# Antibody variants against ribosomal protein uS17

The target is bacterial uS17, a protein of the small ribosomal subunit. The site lies mostly on its beta strands, where hydrophobic and charged side chains sit together.

Target sequence: MERDDKRGKRRKIIGTVVGNKMQKTIVVEVVNLLKHKKYGKYIKRASFYKTHDENNQAKIGDKVEIIETRPLSKTKTTKLVRIITK

Starting antibody Fv: VH: QVQLQQSGPRLVRPSQTLSLTCAISGDSITREGMYWSWIRQSPSRGLEWLGRTYYHKKWKDDYAVSVKSRITVNPDTSRNQFTLQLNSVTPEDTALYYCARDQLYESEDISAFAYWGQGTLVTVSS VL: QSALTQPASVSGSPGQSITISCTGTSSDVGNLEFVSWYQQHPDKAPKVLLYEVDERPSGVSSRFSGSKSGNTASLTISGLQAEDQADYHCSSMISISYLVFGGGTKLTVL

HC and LC mark the binder's heavy and light chains, each numbered sequentially rather than by an antibody scheme. All structures and outcomes here are computed, and none has been tested experimentally.

## The light chain loops and CDR-H3

The way I see it, LC Ile96 to Arg is a predicted loss for binding. In CDR-L3, isoleucine rests against target Val18 and Glu29, with a backbone hydrogen bond to the latter. Arginine might seem a partner for that glutamate, but the variant has no reliable pose. Its charge probably suits the valine poorly.

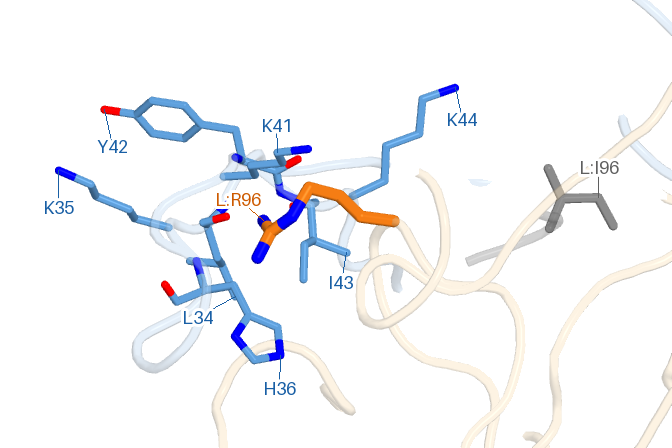
LC Ile96 to Arg, overlaid on the earlier pose, with the old side chain gray, the new one orange, and target residues including Leu34, His36 and Ile43 blue. Here and below, any dashes link polar atoms that lie close in one sampled model; only those that persist from model to model count as bonds in the text.

When introduced into this binder, LC Phe34 to Thr is predicted to impair binding severely. The CDR-L1 ring lies against target Val27 and Phe48. With threonine, no convincing complex emerges, perhaps because the small, polar side chain cannot cover that hydrophobic patch.

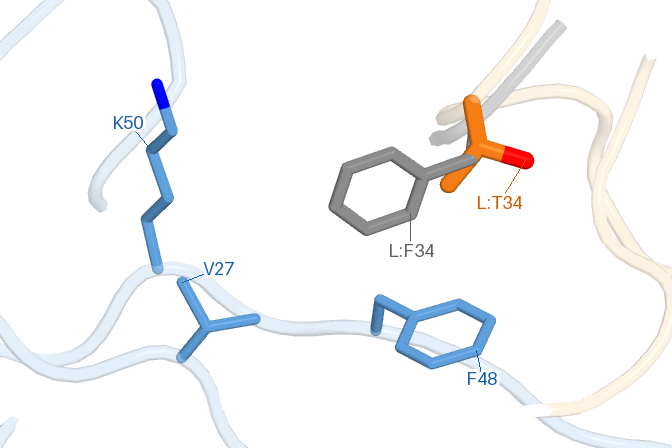
LC Phe34 to Thr, beside target Val27, Phe48 and Lys50.

LC Ile96 to Phe vs. the running best: about equivalent in predicted binding. Phenylalanine keeps the contact with target Val18 and the backbone bond to Glu29, but loses the packing against Glu29. Elsewhere, HC His56 meets target Ile60. Either hydrophobic residue seems acceptable, and the starting design stays.

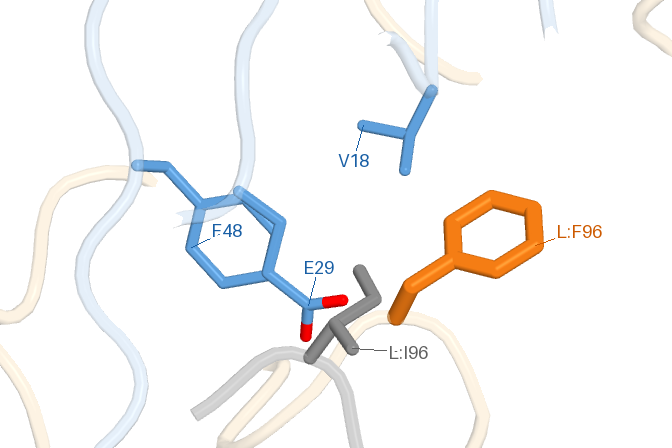
LC Ile96 to Phe, beside target Val18, Glu29 and Phe48.

HC Leu104 to Phe improves predicted binding. In CDR-H3, leucine contacts only target Val18, while phenylalanine also reaches Gly19 and Val27. A broad ring plausibly fills the space over the glycine, which has no side chain. This variant becomes the running best.

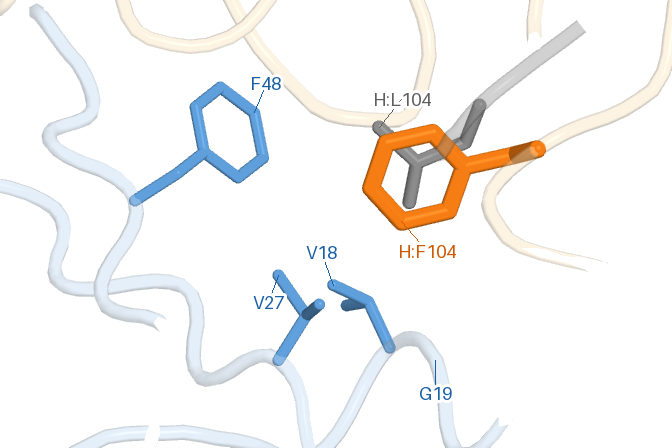
HC Leu104 to Phe, beside target Val18, Gly19, Val27 and Phe48.

## Around target Ser47 and Lys50

The binder bearing LC Gly30 to Lys is expected to stick far worse than the running best. This CDR-L1 glycine only grazes target Arg45, Ala46 and Ser47, yet the lysine variant cannot be placed reliably. The position may lack room, or need a backbone shape that favors glycine.

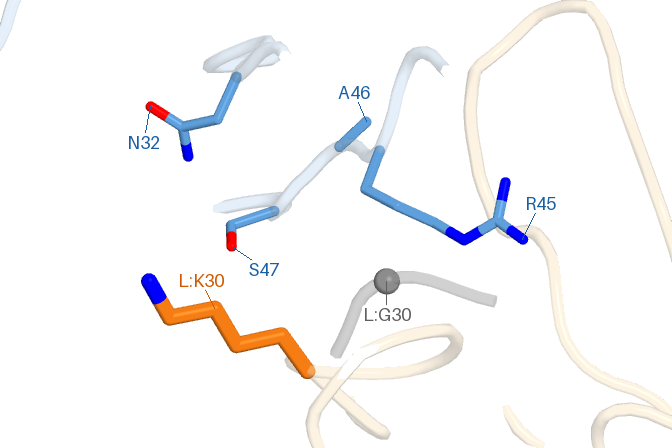
LC Gly30 to Lys, near target Arg45, Ala46 and Ser47.

As I read it, LC Glu52 to Gly is a large loss for predicted binding. The CDR-L2 glutamate forms a salt bridge with target Lys50. Glycine removes the charge and leaves the pose uncertain, suggesting that this pairing helps anchor the binder.

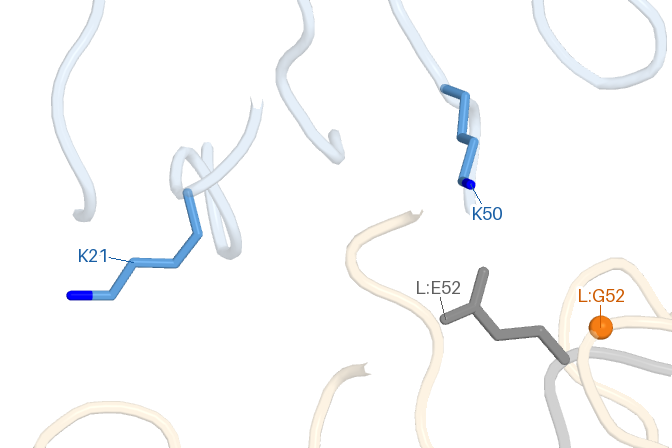
LC Glu52 to Gly, with target Lys21 and Lys50.

Introduced into the running best, HC Tyr105 to Pro impairs modelled binding. Tyrosine spreads across target Gly19, Lys21, Thr25, Val27 and Lys50, whereas proline makes no lasting contact. Losing the ring probably matters, and proline may also distort CDR-H3.

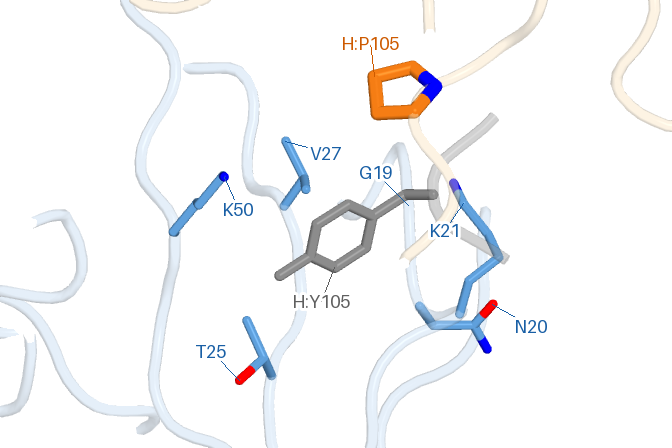
HC Tyr105 to Pro, with target Gly19, Lys21, Thr25, Val27 and Lys50.

HC Tyr105 to Trp plus LC Gly30 to Ala vs. the running best: much weaker, by prediction. Both add bulk, one in the tyrosine's broad contact patch and one beside target Arg45 to Ser47. No dependable pose results, and I cannot assign the loss to either mutation.

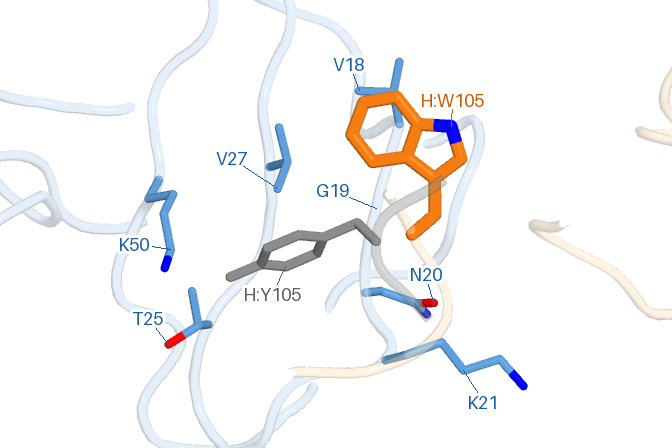
HC Tyr105 to Trp, with target Gly19, Lys21, Val27 and Lys50.

## CDR-L1 along the target's Phe48 strand

LC Asp28 to Glu with LC Asn31 to Lys sharply weakens predicted binding. Aspartate brushes target Lys44 and Arg45, while asparagine sits against target Ser47 and hydrogen bonds to the Phe48 backbone. The new complex is too uncertain to read, and this pair alone cannot separate the two effects.

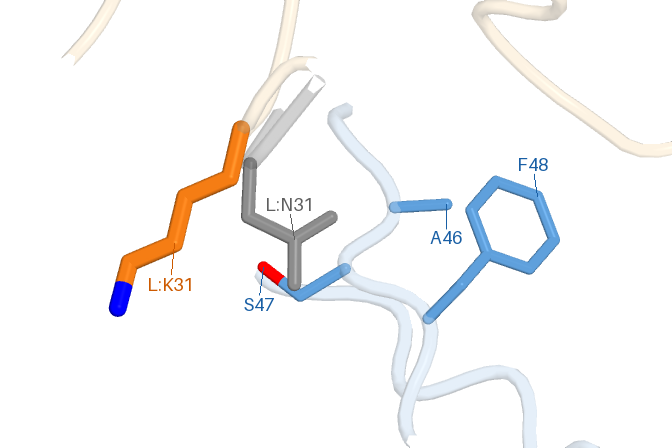
LC Asn31 to Lys, overlaid on the earlier pose near target Ala46, Ser47 and Phe48.

To my eye, LC Glu33 to Asp is a major predicted loss. In the running best, glutamate leans on target Phe48. Aspartate keeps the charge but is one methylene shorter, and the variant finds no clear pose. I infer that charge alone is insufficient here.

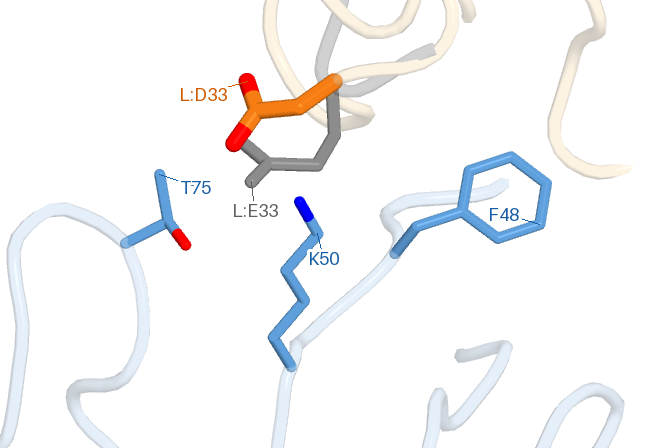
LC Glu33 to Asp, overlaid on the earlier pose near target Phe48, Lys50 and Thr75.

When introduced together, LC Glu33 to Asn and LC Ile96 to Phe greatly impair computed binding. The original residues contact target Phe48 and the Val18/Glu29 pair, respectively, and the new contacts cannot be trusted. Since LC Phe96 is tolerated in the starting design, suspicion falls on the short, uncharged asparagine.

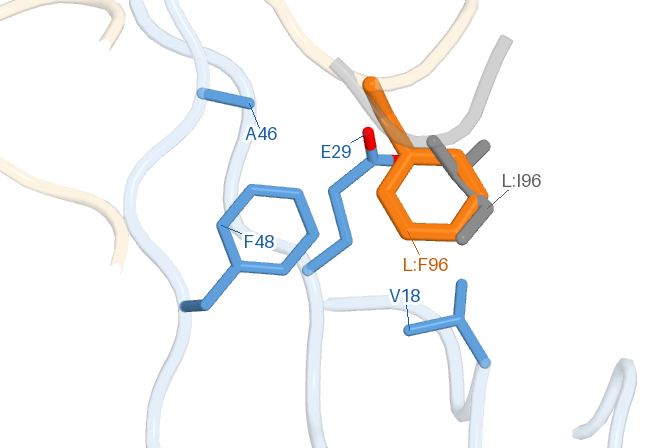
LC Ile96 to Phe, overlaid on the earlier pose near target Val18, Glu29, Ala46 and Phe48.

LC Asn31 to Lys alone vs. the running best: far weaker predicted binding, with no settled pose. This mutation is therefore enough to account for the earlier pair's loss. Lysine probably cannot reproduce the short amide's hydrogen bond to the target Phe48 backbone, and it brings positive charge toward a basic strand.

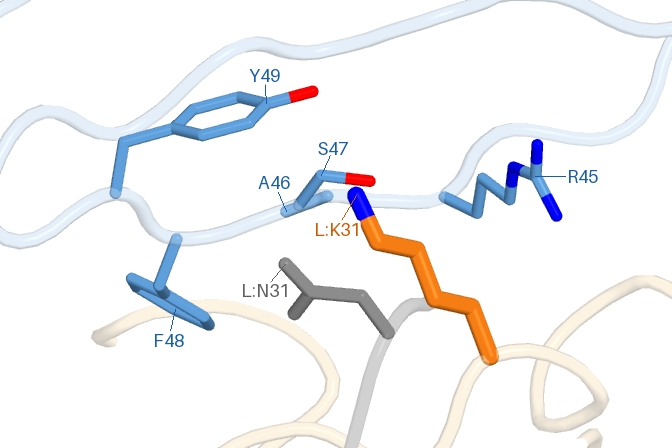
LC Asn31 to Lys, overlaid on the earlier pose along target Arg45 to Tyr49.

LC Asp28 to Glu alone greatly improves predicted binding and is carried forward. Aspartate lightly touches target Lys44 and Arg45, and glutamate only skims Arg45. The longer acid might sit better near these positive charges, but the contacts do not explain so large a gain.

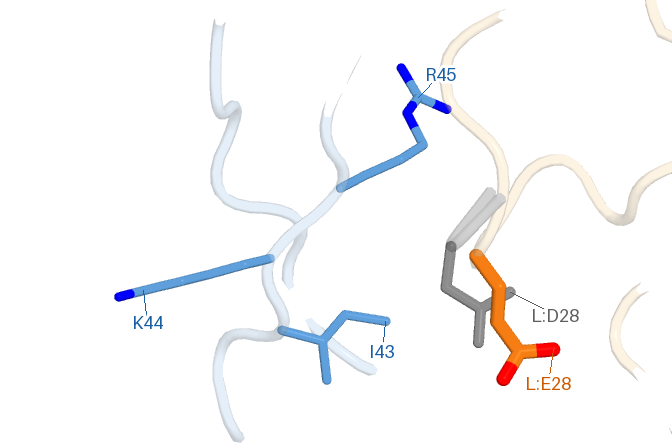
LC Asp28 to Glu, near target Ile43, Lys44 and Arg45.

## The CDR3 loops and neighboring CDR-L1

The binder bearing HC Glu106 to Gly and LC Ile96 to Phe is predicted to stick better than the running best, and both mutations are kept. Glutamate rests on target Ile60, whereas glycine grazes Asn20 and Lys21. HC His56 now contacts target Ile60, and HC Tyr105 gains target Asn20. LC Phe96 retains the contact with target Val18 and the backbone bond to Glu29. Glycine may let CDR-H3 settle closer, but neither mutation is tested alone in this background.

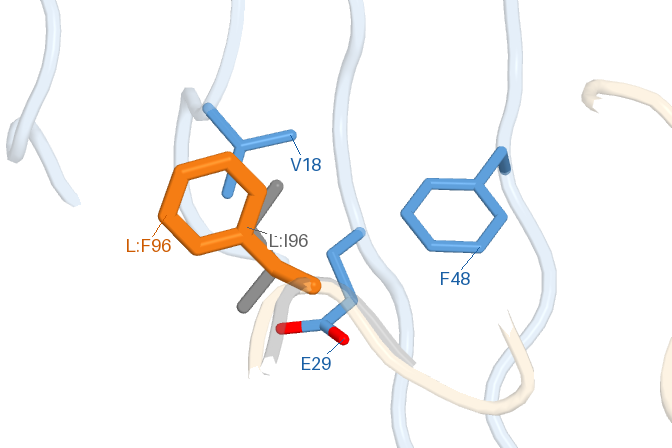
LC Ile96 to Phe, with target Val18, Glu29 and Phe48.

The way I see it, LC Gly30 to Leu with LC Phe34 to Asn is a heavy loss for modelled binding, leaving no credible pose. Leucine adds bulk beside target Arg45 to Ser47, while asparagine removes the ring from target Val27 and Phe48. Either could be responsible.

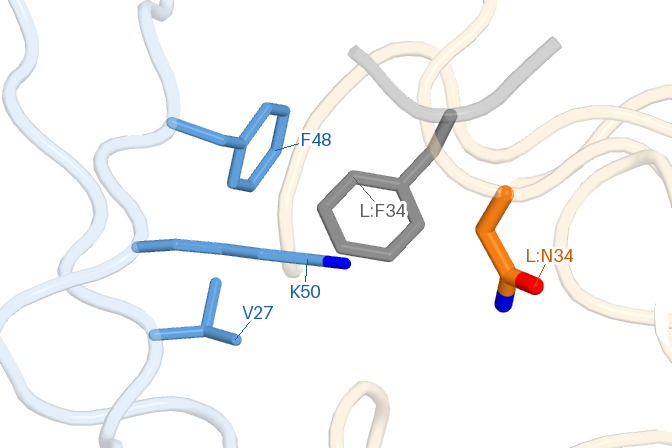
LC Phe34 to Asn, beside target Val27, Phe48 and Lys50.

In this binder, HC Ser107 to Glu has essentially no predicted effect and is not kept. Serine brushes target Asn20, and glutamate adds only glancing contacts with Lys21 and Met22. No salt bridge forms, so this CDR-H3 position looks peripheral.

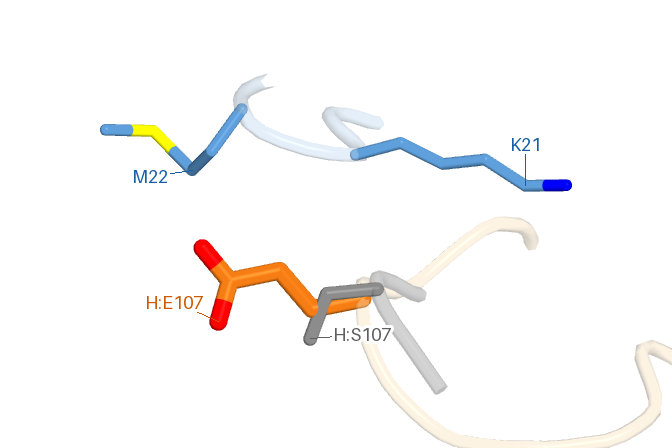
HC Ser107 to Glu, near target Lys21 and Met22.

LC Phe34 to Thr vs. the current running best: far weaker in the prediction, as it is in the starting design. Without the ring against target Val27 and Phe48, the pose is again unreliable. The gains elsewhere apparently cannot replace this contact.

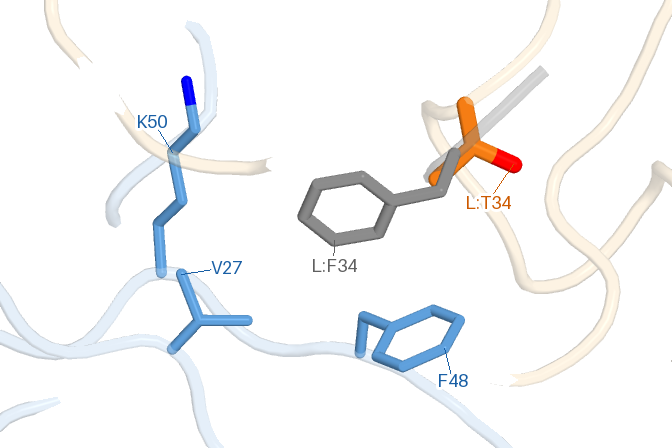
LC Phe34 to Thr, with target Val27, Phe48 and Lys50.

LC Ile94 to Leu leaves predicted binding about unchanged. Both isomers make only faint contact from CDR-L3 to target Ala46, which may be why branching matters little. LC Phe34 gains a contact with target Lys50 without clear benefit, so isoleucine stays.

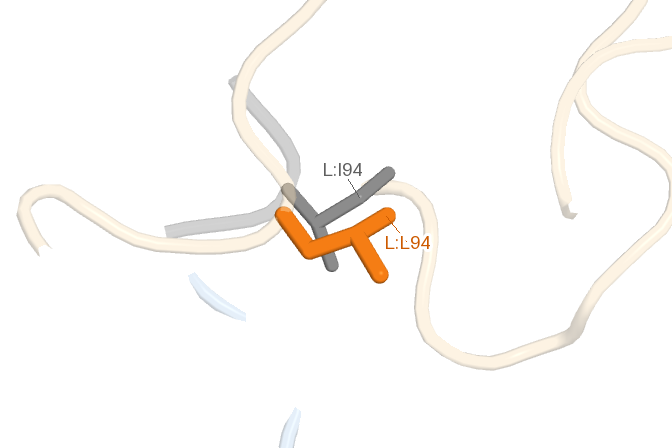
LC Ile94 to Leu, with no target residue close enough to be drawn.

## The interface as a whole

The best design overall carries HC Leu104 to Phe, HC Glu106 to Gly, LC Asp28 to Glu and LC Ile96 to Phe. Its interface is confidently modelled, and its predicted binding is far better than the start's.

Final sequences: VH: QVQLQQSGPRLVRPSQTLSLTCAISGDSITREGMYWSWIRQSPSRGLEWLGRTYYHKKWKDDYAVSVKSRITVNPDTSRNQFTLQLNSVTPEDTALYYCARDQFYGSEDISAFAYWGQGTLVTVSS VL: QSALTQPASVSGSPGQSITISCTGTSSEVGNLEFVSWYQQHPDKAPKVLLYEVDERPSGVSSRFSGSKSGNTASLTISGLQAEDQADYHCSSMISFSYLVFGGGTKLTVL

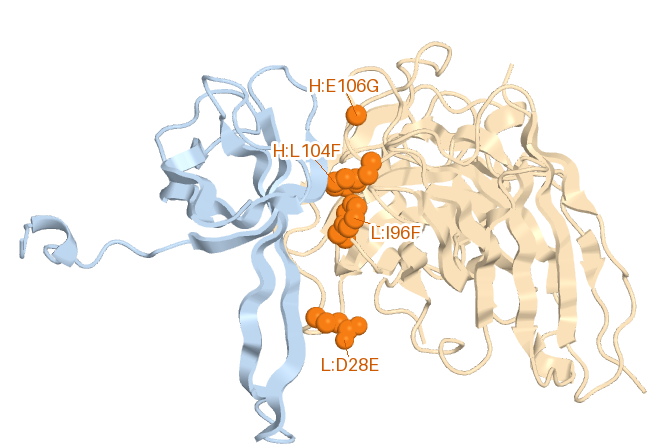
The final complex, with the target pale blue, the binder pale orange and side chains that differ from the start as orange spheres.

The predictions favor aromatic cover over target Val18, Gly19, Val27 and Phe48, supplied by HC Phe104, HC Tyr105 and LC Phe34. LC position 96 accepts isoleucine or phenylalanine, and the best combination pairs phenylalanine with HC Gly106.

Around that core, they favor specific polar residues: LC Glu52 for the salt bridge to target Lys50, LC Asn31 for the bond to the target Phe48 backbone, and glutamate over aspartate at LC positions 28 and 33. HC position 107 and LC position 94 each tolerate the one substitution tried.

The predictions argue against replacing the core rings with small residues, removing the acid at LC position 52, or putting positive charge at LC positions 30, 31 or 96. LC Gly30 is safest left alone, despite how lightly it touches the target.